Q: The target is a bacterial YdhG-like domain-containing protein, and the binder is a nanobody.

Target: MADDSDVTAFLATVPDAQRRADAERLCELAAEVTGAPPALWSGSIIGFGSHHYRYESGREGDTPAIGFSPRKAALVLYYLPDDESLRARLGSHTTGKGCVYVKRLADVDEEVLGELIRAAFQTRNVT

Starting design: EVQLVESGGGLVQAGGSLRLSCVASGITISNDLMAWYRQPPGNERDWVATIDDDGTYLADSVKGRFTVSRDNAKNTLYLQMNSLEPEDTATYYCWDLYYLIWGQGTLVTVSS

Folding the sequences together gives this model.
Amino acid sequence: MADDSDVTAFLATVPDAQRRADAERLCELAAEVTGAPPALWSGSIIGFGSHHYRYESGREGDTPAIGFSPRKAALVLYYLPDDESLRARLGSHTTGKGCVYVKRLADVDEEVLGELIRAAFQTRNVT
Amino acid sequence: EVQLVESGGGLVQAGGSLRLSCVASGITISNDLMAWYRQPPGNERDWVATIDDDGTYLADSVKGRFTVSRDNAKNTLYLQMNSLEPEDTATYYCWDLYYLIWGQGTLVTVSS
């Protein structure tokens, strides 16, 4: 996969300065908690680690073990576990299909977010 | 139950155009991060294009030639391919991030 230079270039394209700063901080937090370097997946997902899947048909692919996208309305985090206790302590967020939306990183508890990220990475990452 | 079905592939001369479709059933794709990948014969799958709520993203090799879009009313993802080159020959697959599913693929052959 690409080194973190692709991630740096991608973050520079995020037009809203506050979203960009939050994405940079989230990238630092996730890298610290997982011990994995950031990589750009599918052109728009900043991912950490790798998760492999295979269908019964024999088709297969990879996703990041944990990842996020700095989208216009929110930071979107993918693959966070369904831990209701931790999510209740996270702070302001909403949920969608397989994802968690955070408008401002300041709205959440970064230690709780770090625990959610670590749990996802430990469960999903293939070494 | 959940399916993605690609279509629109075929044989085309270099410089030509094709529009690929990916019809989803069993899900609503309007907010999903979805992507197009292609697999040239005997090679690994390469990322081509991604669409999400904010916009579209294209691989460098196809920028200026390909456009990705979706029609929520038809639950369909599109890839418009213009100025096709022989190196664009591949089986094209659509992919949905949330469901981690691929379609069966549609073959595009670009002759010189």

How does this design sit?

A: All structures and outcomes here are computed predictions, and none comes from an assay. Numbering is sequential along each chain, not by an antibody scheme.

The binder's L33 and L97 rest on target I45, while its D32 and D53 form salt bridges with target K97 and R71, respectively. CDR3 also reaches target Y53, Y55 and Y78, and framework residues Y37 and W47 meet target S42. Each step edits the running best.

Q: What comes of W to F at position 95 with L to D at position 100?

A: The predicted effect is strongly negative. Both CDR3 residues originally touch target Y53, W95 through a hydrogen bond. The variant cannot be placed reliably, so its contacts are unknown.

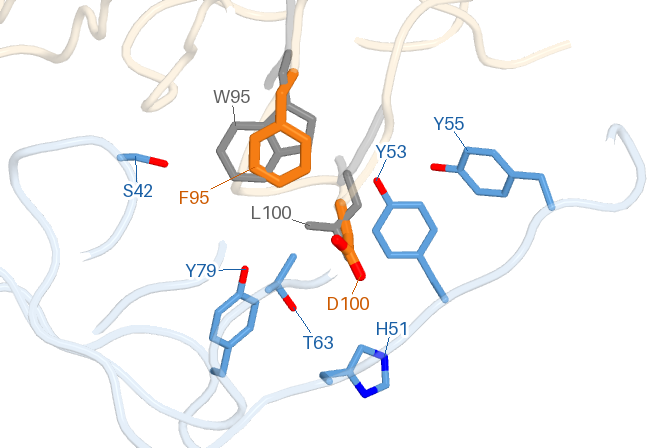
W to F at position 95 and L to D at position 100 near target Y53 and Y55, with old side chains gray, new ones orange and target residues blue. Here and below, any dashes link polar atoms that lie close in one sampled model; some don't hold up in repeat predictions, and the text doesn't count them.

Q: And Y to N at position 98 with L to G at position 100?

A: This has a positive predicted effect and becomes the running best. Binder Y98 lies against target K97 and G98, whereas N98 hydrogen-bonds to K97's backbone. Position 100 trades packing on target Y53 and a backbone hydrogen bond to Y55 for a backbone bond to Y53. Binder W95 loses its Y53 bond but gains target T63 and P64. Smaller residues may let CDR3 settle differently, though neither edit is isolated.

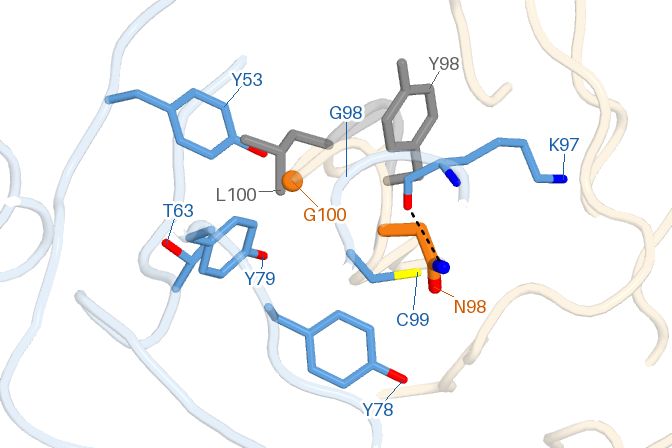
Y to N at position 98 and L to G at position 100, near target Y53 and K97.

Q: What about L to Y at position 33 with N to G at position 98?

A: The predicted effect is sharply negative. Binder L33 covers target I45 and N98 bonds to target K97, but no dependable model shows what replaces those contacts.

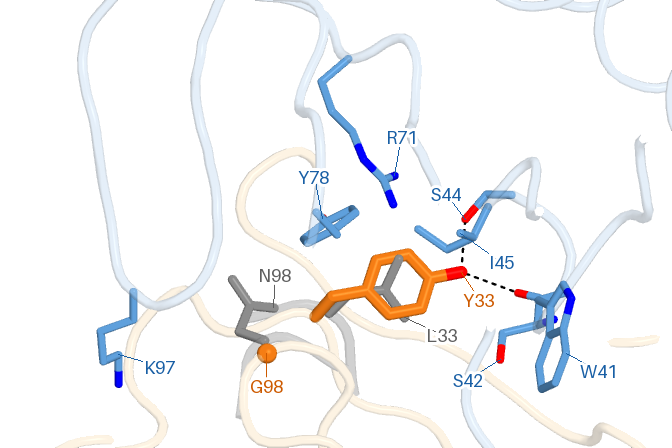
L to Y at position 33 and N to G at position 98, near target I45 and K97.

Q: D to N at position 52 with Y to N at position 99?

A: The predicted effect is neutral, so neither is kept. In CDR2, N52 still touches target R71 without the salt bridge, while N99 only grazes target K97, where Y99 packs. Neither original interaction seems essential.

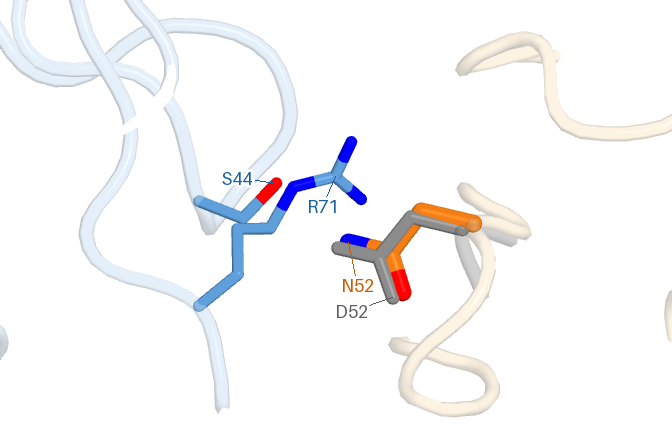
D to N at position 52, near target S44 and R71.

Q: How does G to Y at position 100 fare?

A: Its predicted effect is strongly negative. The ring meets target Y79, but the backbone bond to target Y53 disappears, as does binder W95's contact with target P64. The loop probably has little room for bulk here.

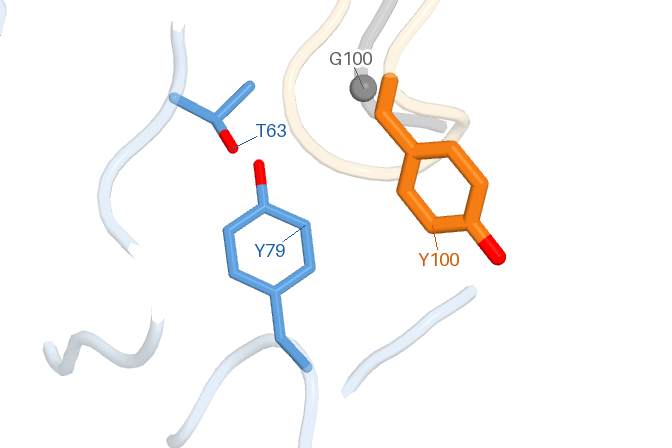
G to Y at position 100, near target T63 and Y79.

Q: And L to M at position 97?

A: With a positive predicted effect, this edit joins the running best. Methionine retains leucine's contacts with target I45, Y78 and Y79 and adds P64, while binder W95 also reaches I45. The longer, flexible chain seems to fill this hydrophobic patch better.

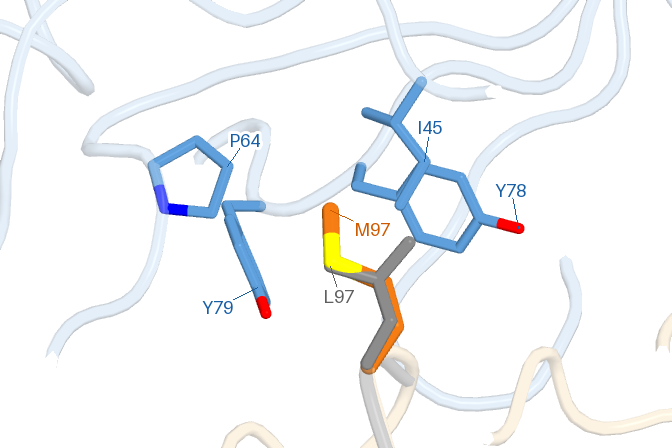
L to M at position 97, among target I45, P64, Y78 and Y79.

Q: S to D at position 30 with D to T at position 52?

A: This step comes out neutral and is not kept. In CDR1, D30 adds a salt bridge to the existing backbone bond with target K97. T52 stays against target R71 but forfeits the salt bridge there.

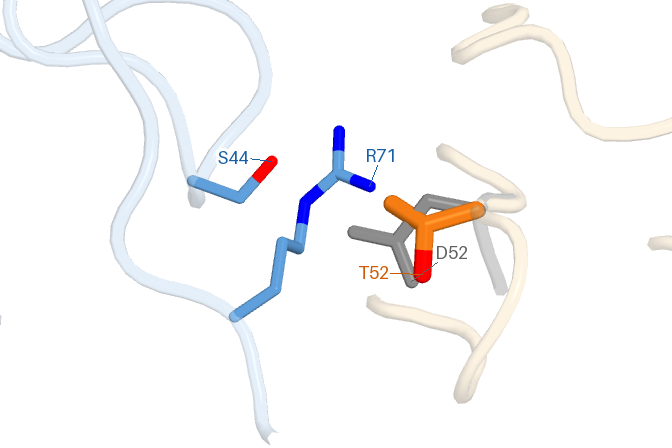
D to T at position 52, near target S44 and R71.

Q: What of D to E at position 52 with D to S at position 54?

A: Here the predicted effect is negative. E52 preserves the bridge to target R71. S54 still touches target K72 but lacks aspartate's R71 contact and its bond to the K72 backbone, a possible cause.

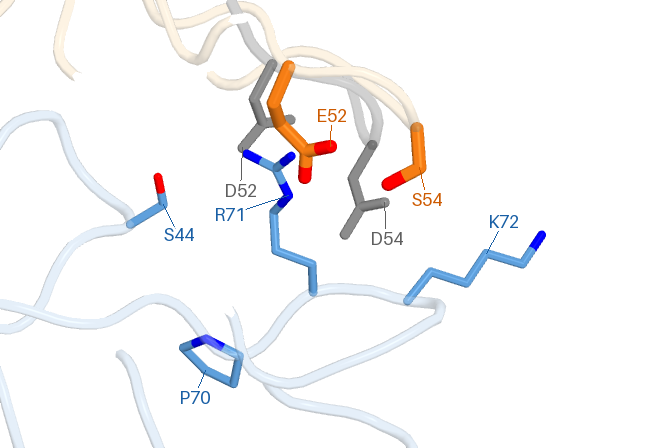
D to E at position 52 and D to S at position 54, near target R71 and K72.

Q: L to Y at position 33 with N to R at position 98?

A: A large negative effect is predicted. With no trustworthy placement, the fate of the contacts with target I45 and K97 is unknown. Y33 recurs from an earlier setback, which casts suspicion on it.

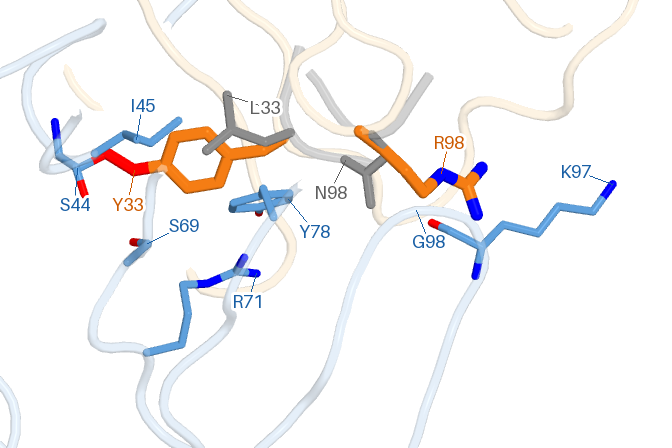
L to Y at position 33 and N to R at position 98, near target I45 and K97.

Q: What does D to Q at position 54 do alone?

A: The predicted effect is strongly negative. Glutamine makes the same contacts with target R71 and K72, so these do not explain it. Losing a negative charge beside two basic residues might.

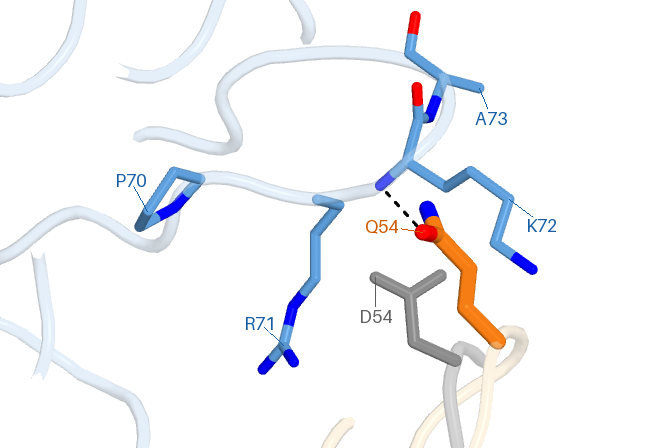
D to Q at position 54, near target R71 and K72.

Q: S to Q at position 30 with Y to W at position 57?

A: Together their predicted effect is negative. Q30 keeps the backbone bond to target K97. In CDR2, Y57 leans on target S44, but W57 finds no stable partner, perhaps because its broader ring fits poorly.

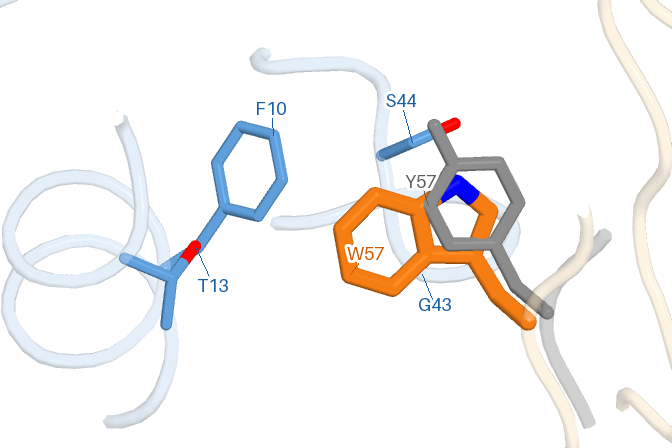
Y to W at position 57, near target F10 and S44.

Q: And D to R at position 32 with L to Y at position 33?

A: The predicted effect is heavily negative. R32 replaces the salt bridge to target K97 with a like charge, and binder T28 and S30 lose their backbone bonds to that lysine. Y33 keeps target I45 and adds hydrogen bonds to S42 and S44. Repulsion, bulk or both could be responsible.

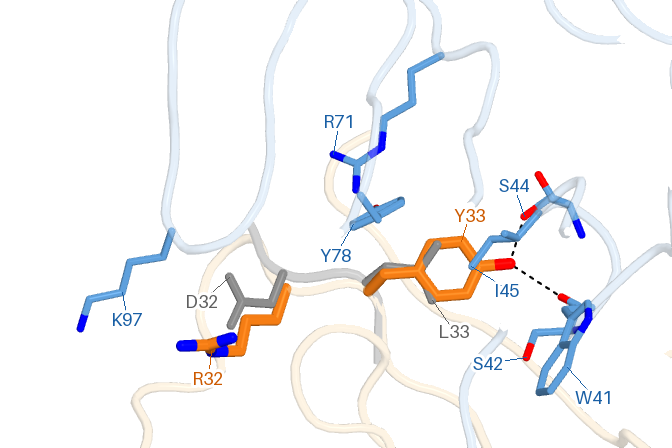
D to R at position 32 and L to Y at position 33, near target I45 and K97.

Q: N to P at position 98 with Y to F at position 99?

A: This pair's predicted effect is strongly negative. Both still touch target K97, but proline cannot donate asparagine's hydrogen bond. Its rigidity may also shift CDR3, since binder M97 loses target P64.

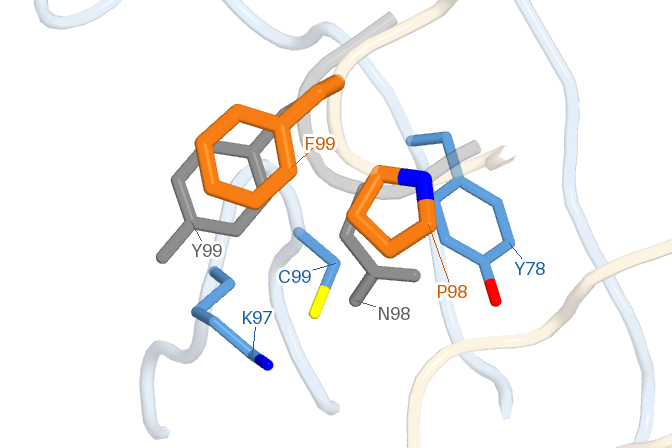
N to P at position 98 and Y to F at position 99, near target Y78 and K97.

Q: What about D to T at position 52 by itself?

A: The predicted effect is negligible, and the running best stands. Threonine touches target R71 without aspartate's salt bridge, which appears dispensable.

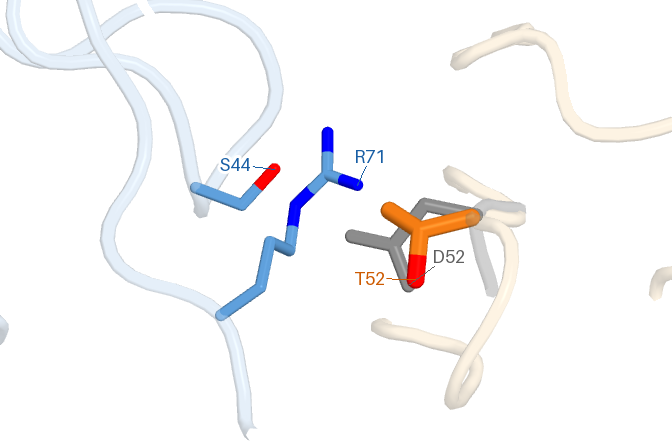
D to T at position 52, beside target S44 and R71.

Q: D to Y at position 54 with Y to G at position 99?

A: A negative effect is predicted. Y54 lies against target R71 and K72, bonding to the backbone of R71 instead of K72, but carries no charge. G99 hardly reaches target K97, where Y99 packs. Either loss could matter.

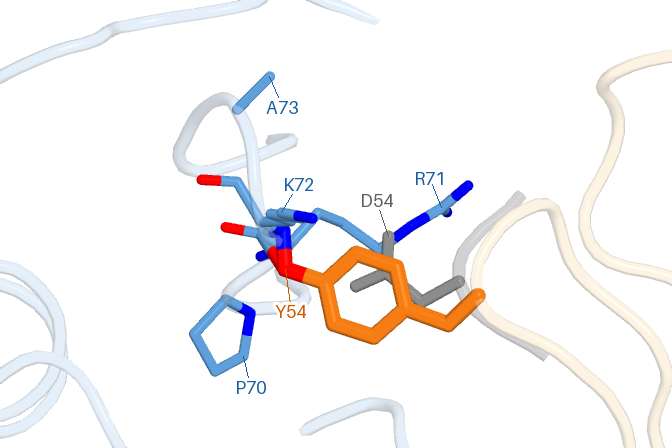
D to Y at position 54, near target R71 and K72.

Q: And D to W at position 53?

A: Its predicted effect is negative. Aspartate only brushes target R71 in the running best, while tryptophan spreads over target R71, V76 and Y101. However, binder D52 and D54 stop packing against R71, so the ring may displace more useful contacts.

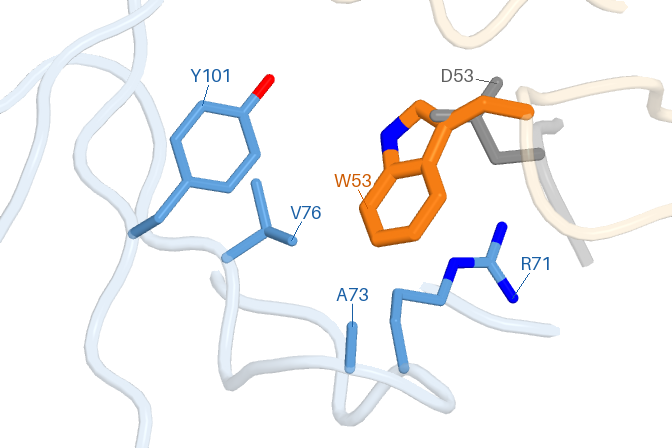
D to W at position 53, near target R71, V76 and Y101.

Q: D to T at position 52 with Y to R at position 57?

A: The predicted effect is positive, and both enter the running best. Position 57 moves from target S44 to F10, binder Y37 gains packing on target S42, and T52 touches target R71 without a bridge. Since T52 alone is neutral, R57 likely supplies the gain, perhaps because arginine pairs well with aromatic rings.

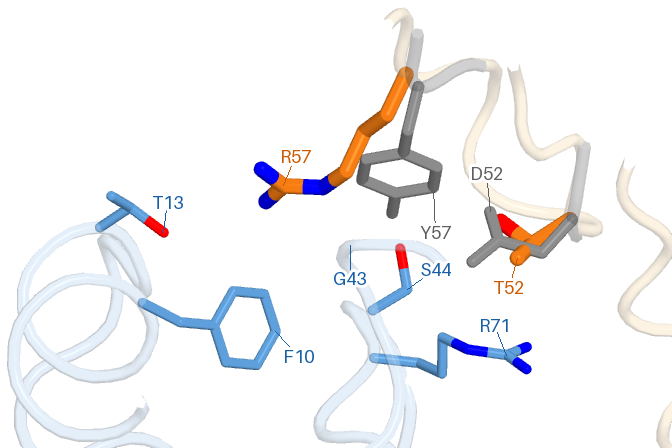
D to T at position 52 and Y to R at position 57, near target F10 and R71.

Q: D to G at position 32 with M to L at position 97?

A: That step has a large negative predicted effect. G32 abandons the salt bridge to target K97, and L97 falls short of target P64, undoing an earlier gain. Both plausibly contribute.

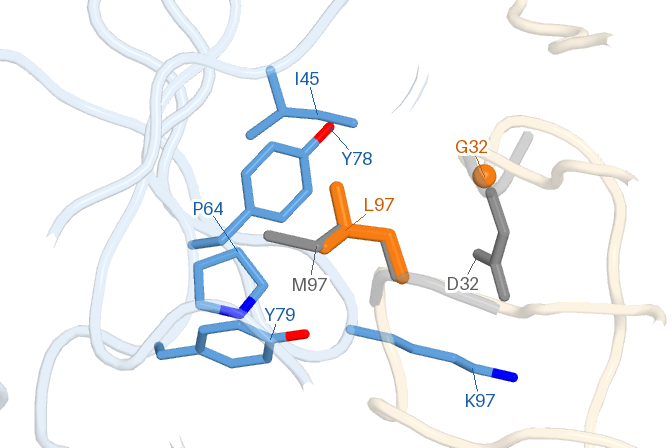
D to G at position 32 and M to L at position 97, near target P64 and K97.

Q: D to Y at position 54 with I to V at position 101?

A: The predicted effect is strongly negative. V101 touches target Y55 as isoleucine does. Y54 merely skims target R71 and A73 and loses the K72 backbone bond, making it the likelier cause.

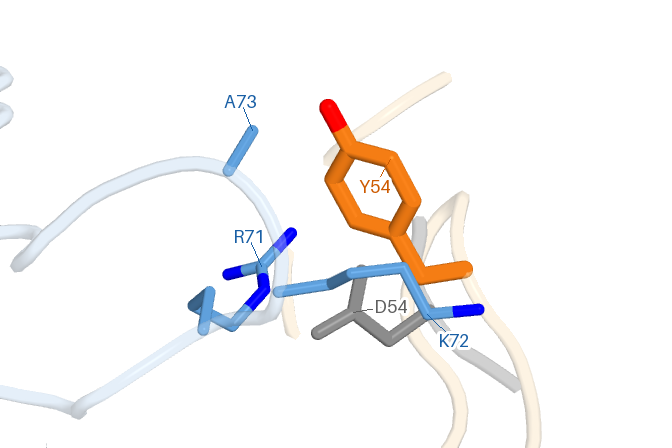
D to Y at position 54, near target R71, K72 and A73.

Q: Which design is best overall?

A: The one carrying T52, R57, M97, N98 and G100, whose combined predicted effect relative to the start is strongly positive.

Final design: EVQLVESGGGLVQAGGSLRLSCVASGITISNDLMAWYRQPPGNERDWVATITDDGTRLADSVKGRFTVSRDNAKNTLYLQMNSLEPEDTATYYCWDMNYGIWGQGTLVTVSS

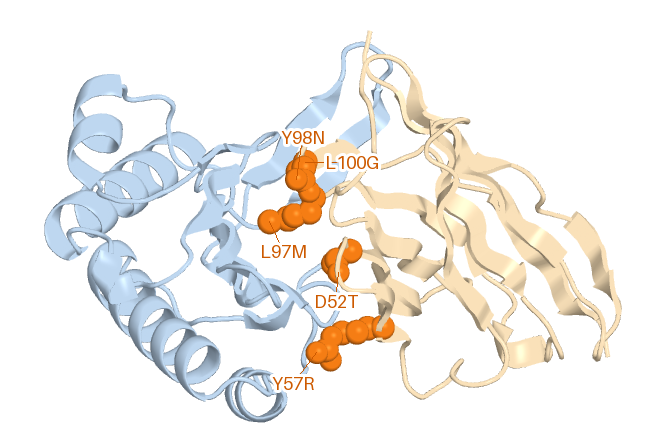
The final complex, with the target pale blue, the binder pale orange and side chains that differ from the start as orange spheres.

Q: What does this target want from a binder?

A: The predictions favor acidic side chains facing its basic ones: binder D32 at target K97, and D54 at target R71 and K72. Position 52 can do without its charge. They also favor hydrophobic L33, W95 and M97 around target I45, with the methionine extending to P64, and R57 against target F10. N98, which bonds to the backbone of target K97, is favored together with a tiny G100. Framework Y37 and W47 hold target S42, though no edit tests them.

The predictions argue against replacing D32 or D54, and against tryptophan at 53 or tyrosine at 100. Tyrosine at 33, tryptophan at 57 and proline at 98 also look risky, although each appears only alongside another edit.